The starting design is a 64-residue minibinder modelled against an RsiG-like domain-containing protein from Nitriliruptor sp.

Target sequence: MSGPGTGANEVDAALVDLPSPEALLSEAALEQLDTLDTDDLRRIRSECEAAEEGISYARRLLQGRLDILRAALDQSDHPDAGQLLAALPAIMADRGHVSDPAQARSLRVRVPADAERYAAVIDAVIAEDEVLDESGSDLSDLERVVEVLTQVEHELSARRRALFARIDGLRAELLARYKDGRADVRDLLG

Starting binder: MKFEEQIEILKKLLFILDKSSKEIMKNFPGNPKSSYTISLKFSNIKFLIIILIKILEKEEKKEE

The binder leans on the target mainly through its second helix. Its Tyr36, Ser39 and Leu40 gather around the target's Tyr57, while its Phe47, Leu48 and Leu52 cover a nonpolar surface including the target's Ile68, Leu69, Leu84 and Leu88. From the first helix, Lys22 forms a salt bridge with target Glu116. All structures and binding changes described here are computed predictions, not measurements.

## Candidate 1: I45F/L56E/E59L

The binder's Ile45 and Leu56 rest against target Met92 and Ala81, and its Glu59 lies near the like-charged target Asp80. With all three swapped, the modelled interface deteriorates. Phe45 meets target Leu88 instead, while Glu56 and Leu59 only graze the target. Lost packing may contribute, though no swap can be singled out.

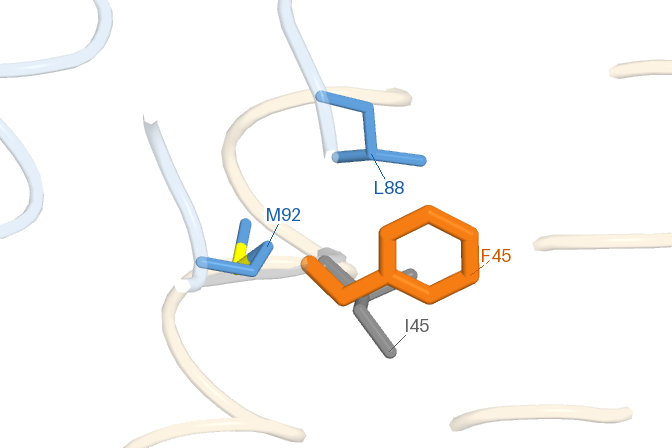
I45F beside target Leu88 and Met92, with the old side chain gray, the new one orange and target residues blue. Here and below, any dashes link polar atoms that lie close in one sampled model; the text follows the consensus of the predictions, so the two can differ.

## Candidate 2: Y36K/K54R/K61L

In the parent, Tyr36 contacts target Tyr57, Val109, Arg110 and Val111, Lys54 touches target Leu132, and Lys61 hydrogen-bonds to the backbone of target Glu134. The candidate is expected to be a weaker binder. Lys36 keeps only Tyr57 and brings positive charge near target Arg60, while Leu61 loses the hydrogen bond. These changes plausibly outweigh Arg54's new bond to the Leu132 backbone.

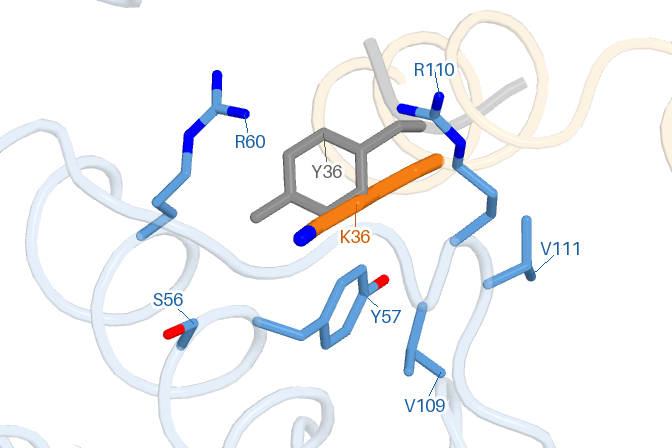
Y36K with target Tyr57, Arg60 and Val109 to Val111.

## Candidate 3: L56Q

This swap replaces the leucine lying against target Ala81 and is predicted to be tolerated. Gln56 hardly reaches the alanine, suggesting that this contact contributes little. The parent is kept.

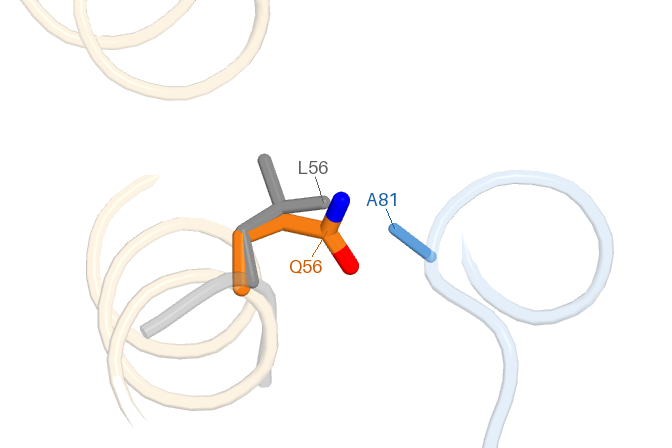
L56Q next to target Ala81.

## Candidate 4: S39L

The binder's Ser39 hydrogen-bonds to target Tyr57. Leucine here comes out behind in the prediction. It cannot form that bond and only brushes the ring, so a small polar side chain seems the better fit.

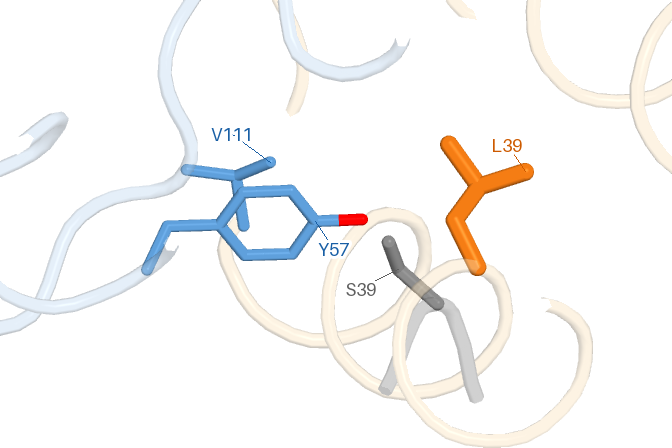
S39L with target Tyr57 and Val111.

## Candidate 5: Y36W/N44A/L48R

Alongside Tyr36, this candidate changes Asn44, which touches target Gly64 and Ile68, and Leu48, which contacts target Ile68, Leu84 and Leu88. The combination is predicted to be damaging. The binder shifts: Trp36 lies against target Ser56, Tyr57 and Arg60, Ala44 makes scant contact, and Arg48 retains only Ile68. A charge on this nonpolar surface is a plausible cause, but is not isolated.

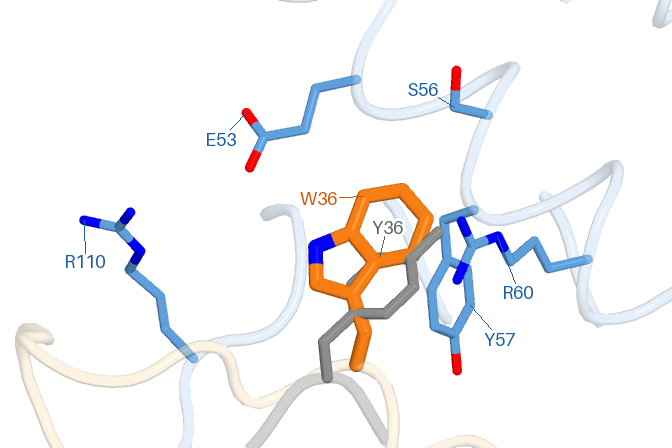
Y36W near target Ser56, Tyr57, Arg60 and Arg110, with the old binder laid onto the new pose.

## Candidate 6: F47W

The parent's Phe47 nestles among target Arg65, Ile68, Leu69 and Ile126. With tryptophan, predicted binding is essentially unchanged. The larger ring reaches the same four residues, so the site appears to accept extra bulk without rewarding it.

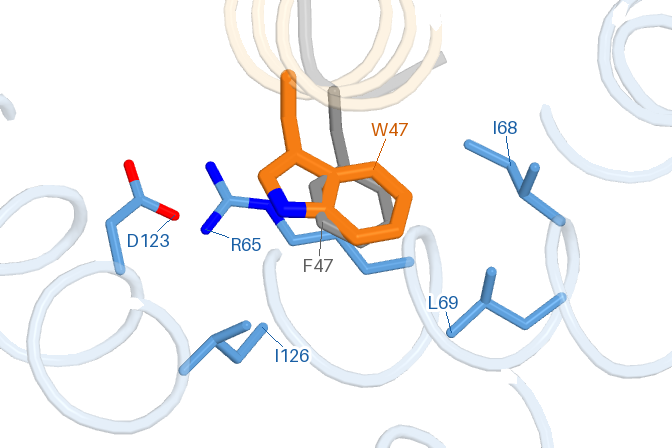
F47W among target Arg65, Ile68, Leu69 and Ile126.

## Candidate 7: K58V

The binder's Lys58 skims the target loop from Ser137 to Leu139. On swapping it for valine, the modelled interface improves. Val58 settles against Ser137, and the binder's Ile50 takes over from Lys54 in touching target Leu132. A compact side chain may sit against this loop more easily than a long, flexible one. This candidate becomes the parent.

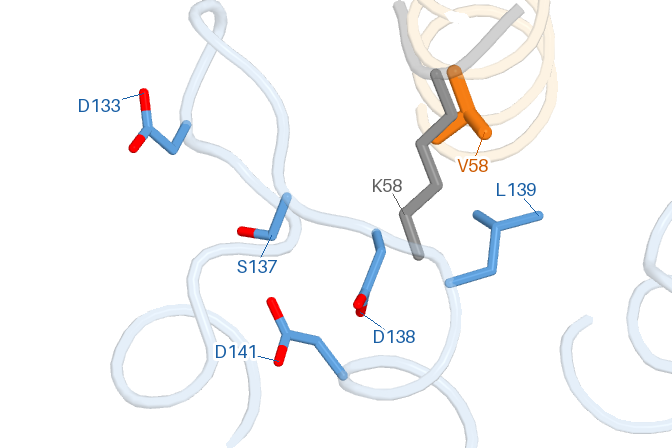
K58V beside target Ser137, Asp138 and Leu139.

## Candidate 8: K33W/L48S/E59I

The parent's Lys33 and Glu59 only graze target Val109 and Pro79, whereas its Leu48 lies against target Ile68, Leu84 and Leu88. The prediction puts this candidate behind. Trp33 gains contact with Val109 and Ile59 stays marginal, but Ser48 gives up nearly all the leucine's packing, the likeliest cost among the three.

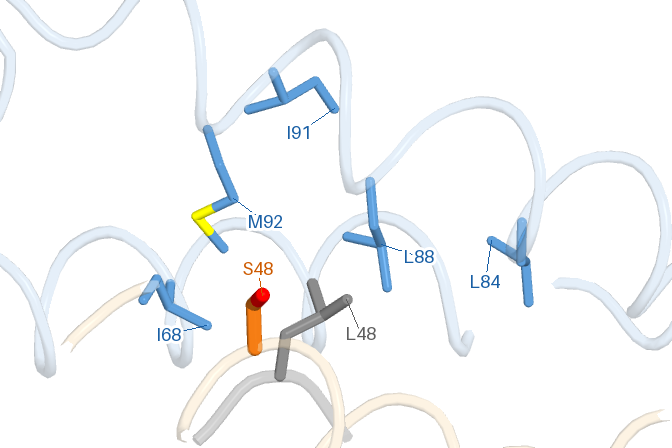
L48S facing target Ile68, Leu84 and Leu88.

## Candidate 9: F47D

Aspartate replaces the ring that contacts target Arg65, Ile68, Leu69 and Ile126. The result is expected to be a far weaker binder. It cannot be placed reliably on the target, so its contacts are unknown. Presumably a short, charged side chain cannot fill this largely hydrophobic site, despite the nearby arginine.

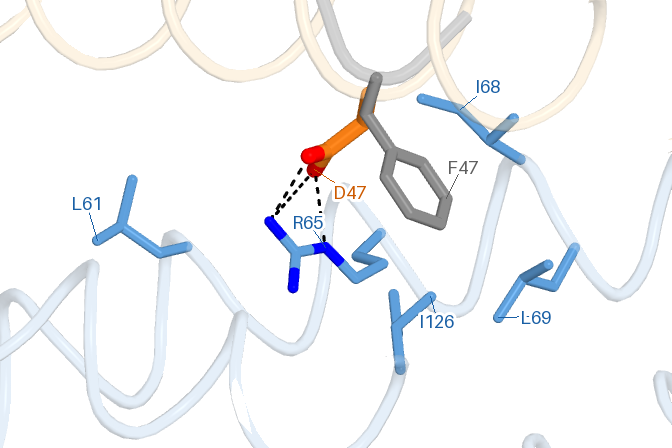
F47D with target Arg65, Ile68, Leu69 and Ile126.

## Candidate 10: L40W

The binder's Leu40 touches target Tyr57, Arg60 and Leu61. Tryptophan is predicted to be tolerated, with no clear gain. It keeps the first two contacts and loses the third, while the binder's Ser43 and Asn44 add hydrogen bonds that may compensate. Leucine stays.

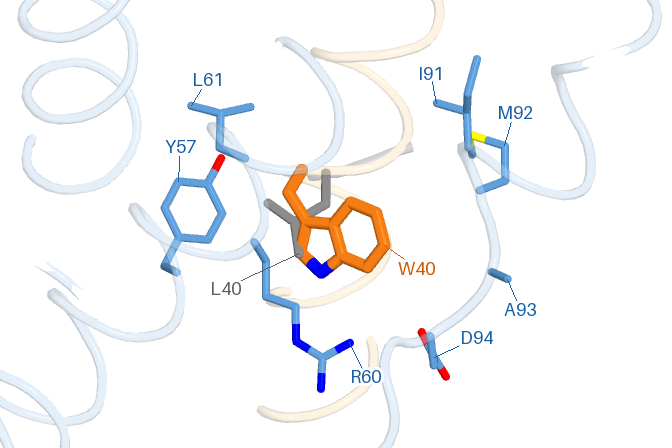
L40W against target Tyr57, Arg60 and Leu61.

## Candidate 11: L48F

Phenylalanine takes the place of the leucine facing target Ile68, Leu84 and Leu88, and comes out ahead in the prediction. The ring retains those partners and adds target Leu85 and Ile91, apparently filling hydrophobic space that leucine leaves open. The swap joins K58V in the parent.

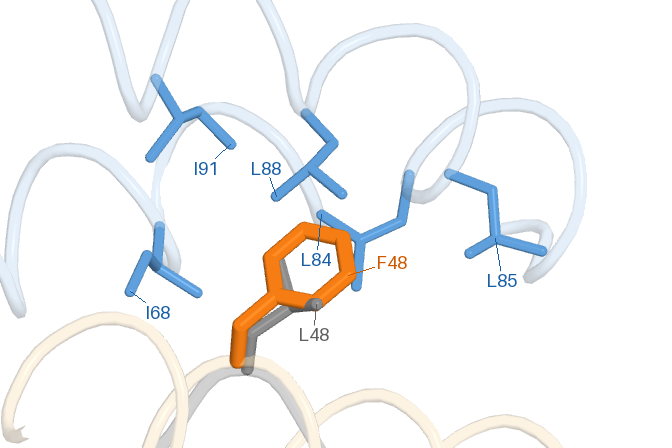
L48F among target Ile68, Leu84, Leu85, Leu88 and Ile91.

## Candidate 12: I16E/K54Y/K62R

In the parent, Ile16 has no lasting target contact, Lys54 hydrogen-bonds to the backbone of target Asp133, and Lys62 brushes target His78. Together the swaps are predicted to be advantageous. Glu16 remains off the interface, Tyr54 lies against target Leu132, Ser135 and Leu142, and Arg62 touches target Pro79 and Ser137, bonding to the latter's backbone. Either new set of contacts could explain the gain. All three swaps are carried forward.

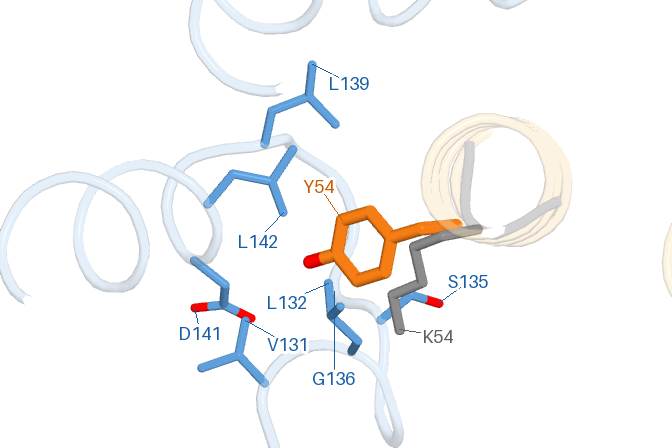
K54Y with target Leu132, Ser135 and Leu142.

## Candidate 13: Y36Q/L40Q/E59R

The parent's Tyr36 and Leu40 flank target Tyr57. Its Glu59 now touches target Pro79 and Asp80 and bonds to the backbone of target Ala81. The modelled interface deteriorates sharply. Gln36 loses target Val109 and Arg110, and Gln40 loses target Arg60 and Leu61, though it bonds to the Tyr57 backbone. Arg59 forms no salt bridge with Asp80 and drops the Ala81 bond. Thinner packing in both regions probably adds up.

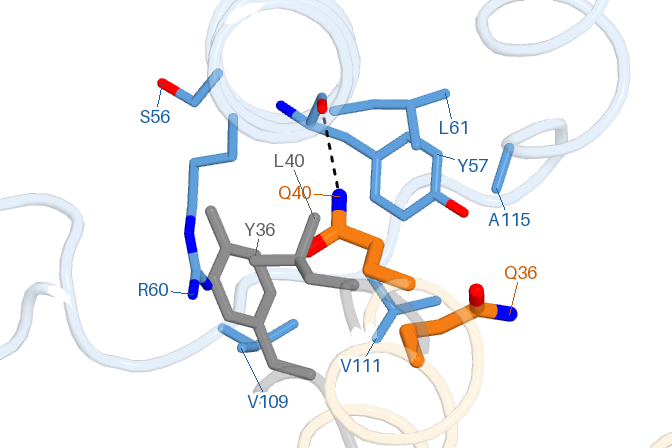
Y36Q and L40Q around target Tyr57, Arg60, Leu61, Val109 and Val111.

## Candidate 14: K22V

By this stage the binder's Lys22 only just reaches target Glu116. The valine variant is expected to be a weaker binder. Val22 has no stable partner, and several second-helix contacts loosen. Lost charge attraction may matter, but so faint a contact does not fully explain the result.

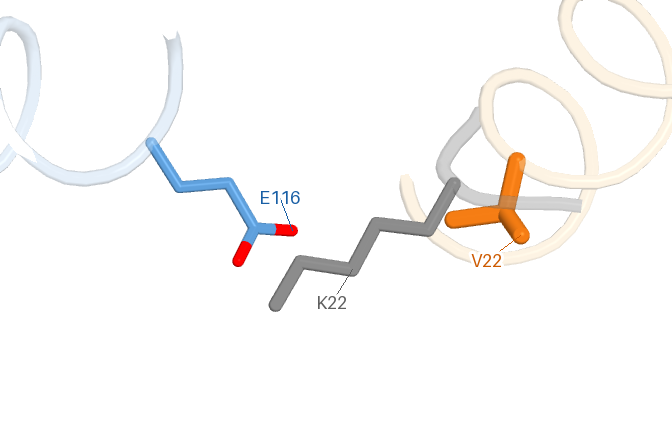
K22V near target Glu116.

## Candidate 15: T37E

The binder's Thr37 makes no consistent contact with the target. Glutamate leaves the prediction about level with the parent and is not retained. It forms a salt bridge with target Arg60 but also approaches target Asp94, so attraction and repulsion may cancel.

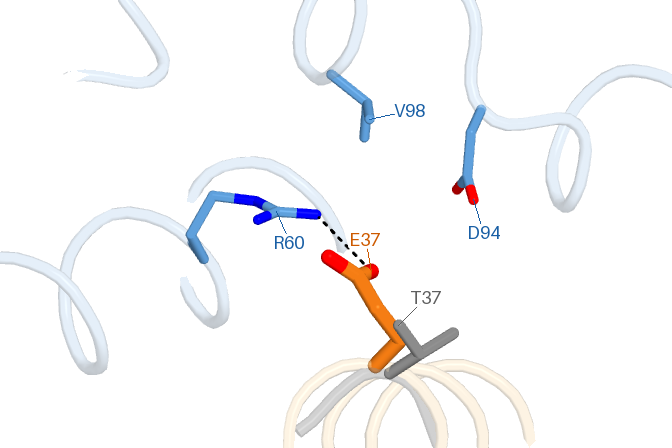
T37E with target Arg60 and Asp94.

## Candidate 16: K41F

The parent's Lys41 rests on target Met92 and hydrogen-bonds to its backbone. Phenylalanine makes little difference to predicted binding. The ring keeps the packing without the bond, suggesting that this bond is dispensable. The parent stands.

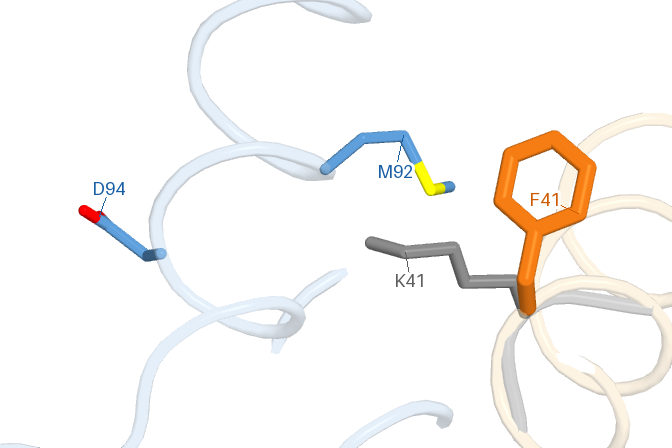
K41F beside target Met92 and Asp94.

## Candidate 17: Y54L

The binder's Tyr54 spans target Leu132, Ser135 and Leu142. Leucine in its place is predicted to be damaging. It reaches only Leu142, and the neighbouring Ile51 and Val58 also lose target contacts. The broad ring seems to cover this patch in a way that a smaller hydrophobic side chain cannot.

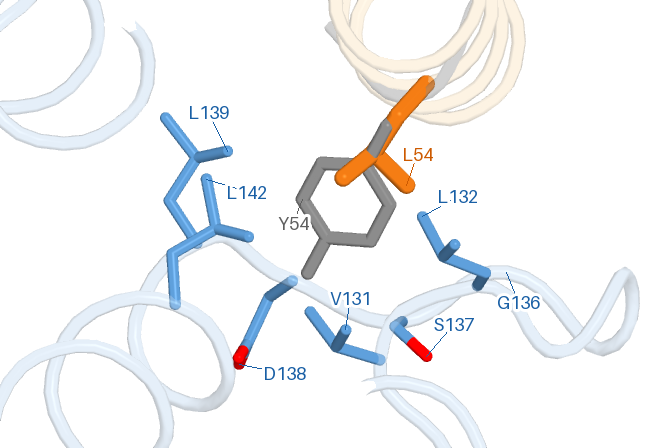
Y54L with target Leu132, Ser137, Asp138 and Leu142.

## The final design

Candidate 12 is the best overall, carrying I16E/L48F/K54Y/K58V/K62R relative to the start. It is expected to be a much stronger binder than the starting design, and its interface is modelled with confidence.

Final binder: MKFEEQIEILKKLLFELDKSSKEIMKNFPGNPKSSYTISLKFSNIKFFIIILIYILEVEEKREE

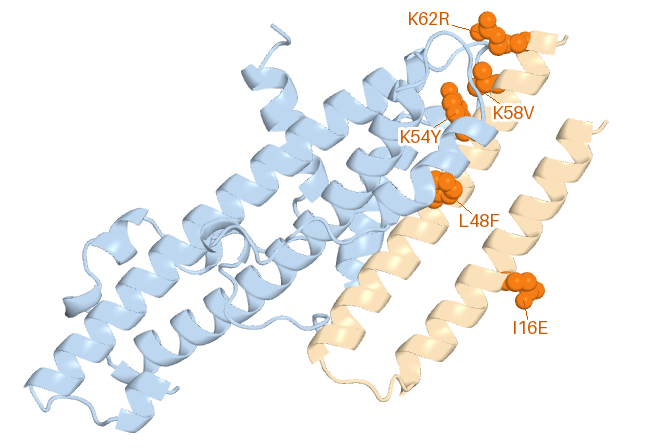
The final complex, with the target pale blue, the binder pale orange and side chains that differ from the start as orange spheres.

The predictions favor a helix with aromatic side chains at its centre: phenylalanine or tryptophan at binder position 47, against target Ile68, Leu69 and Ile126, and phenylalanine at 48, reaching target Leu84, Leu85, Leu88 and Ile91. Further along, they favor tyrosine over leucine at 54, beside target Leu132 and Leu142, and a compact valine at 58, against the target's Ser137 loop. Arginine at 62 contacts that loop too, although its own contribution is untested.

Near target Tyr57, the predictions support keeping the binder's hydrogen-bonding Ser39 and a sizeable hydrophobic residue at 40. The binder's Lys22 also appears worth keeping, as do its Tyr36 and Glu59, though those two are only ever changed alongside other swaps. Binder positions 37, 41 and 56 each accept a substitution without predicted benefit. The clearest thing to avoid is aspartate at 47; more tentatively, the predictions argue against charged or small polar residues at 48 and against exchanging the packing at 36 and 40 for flexible polar side chains.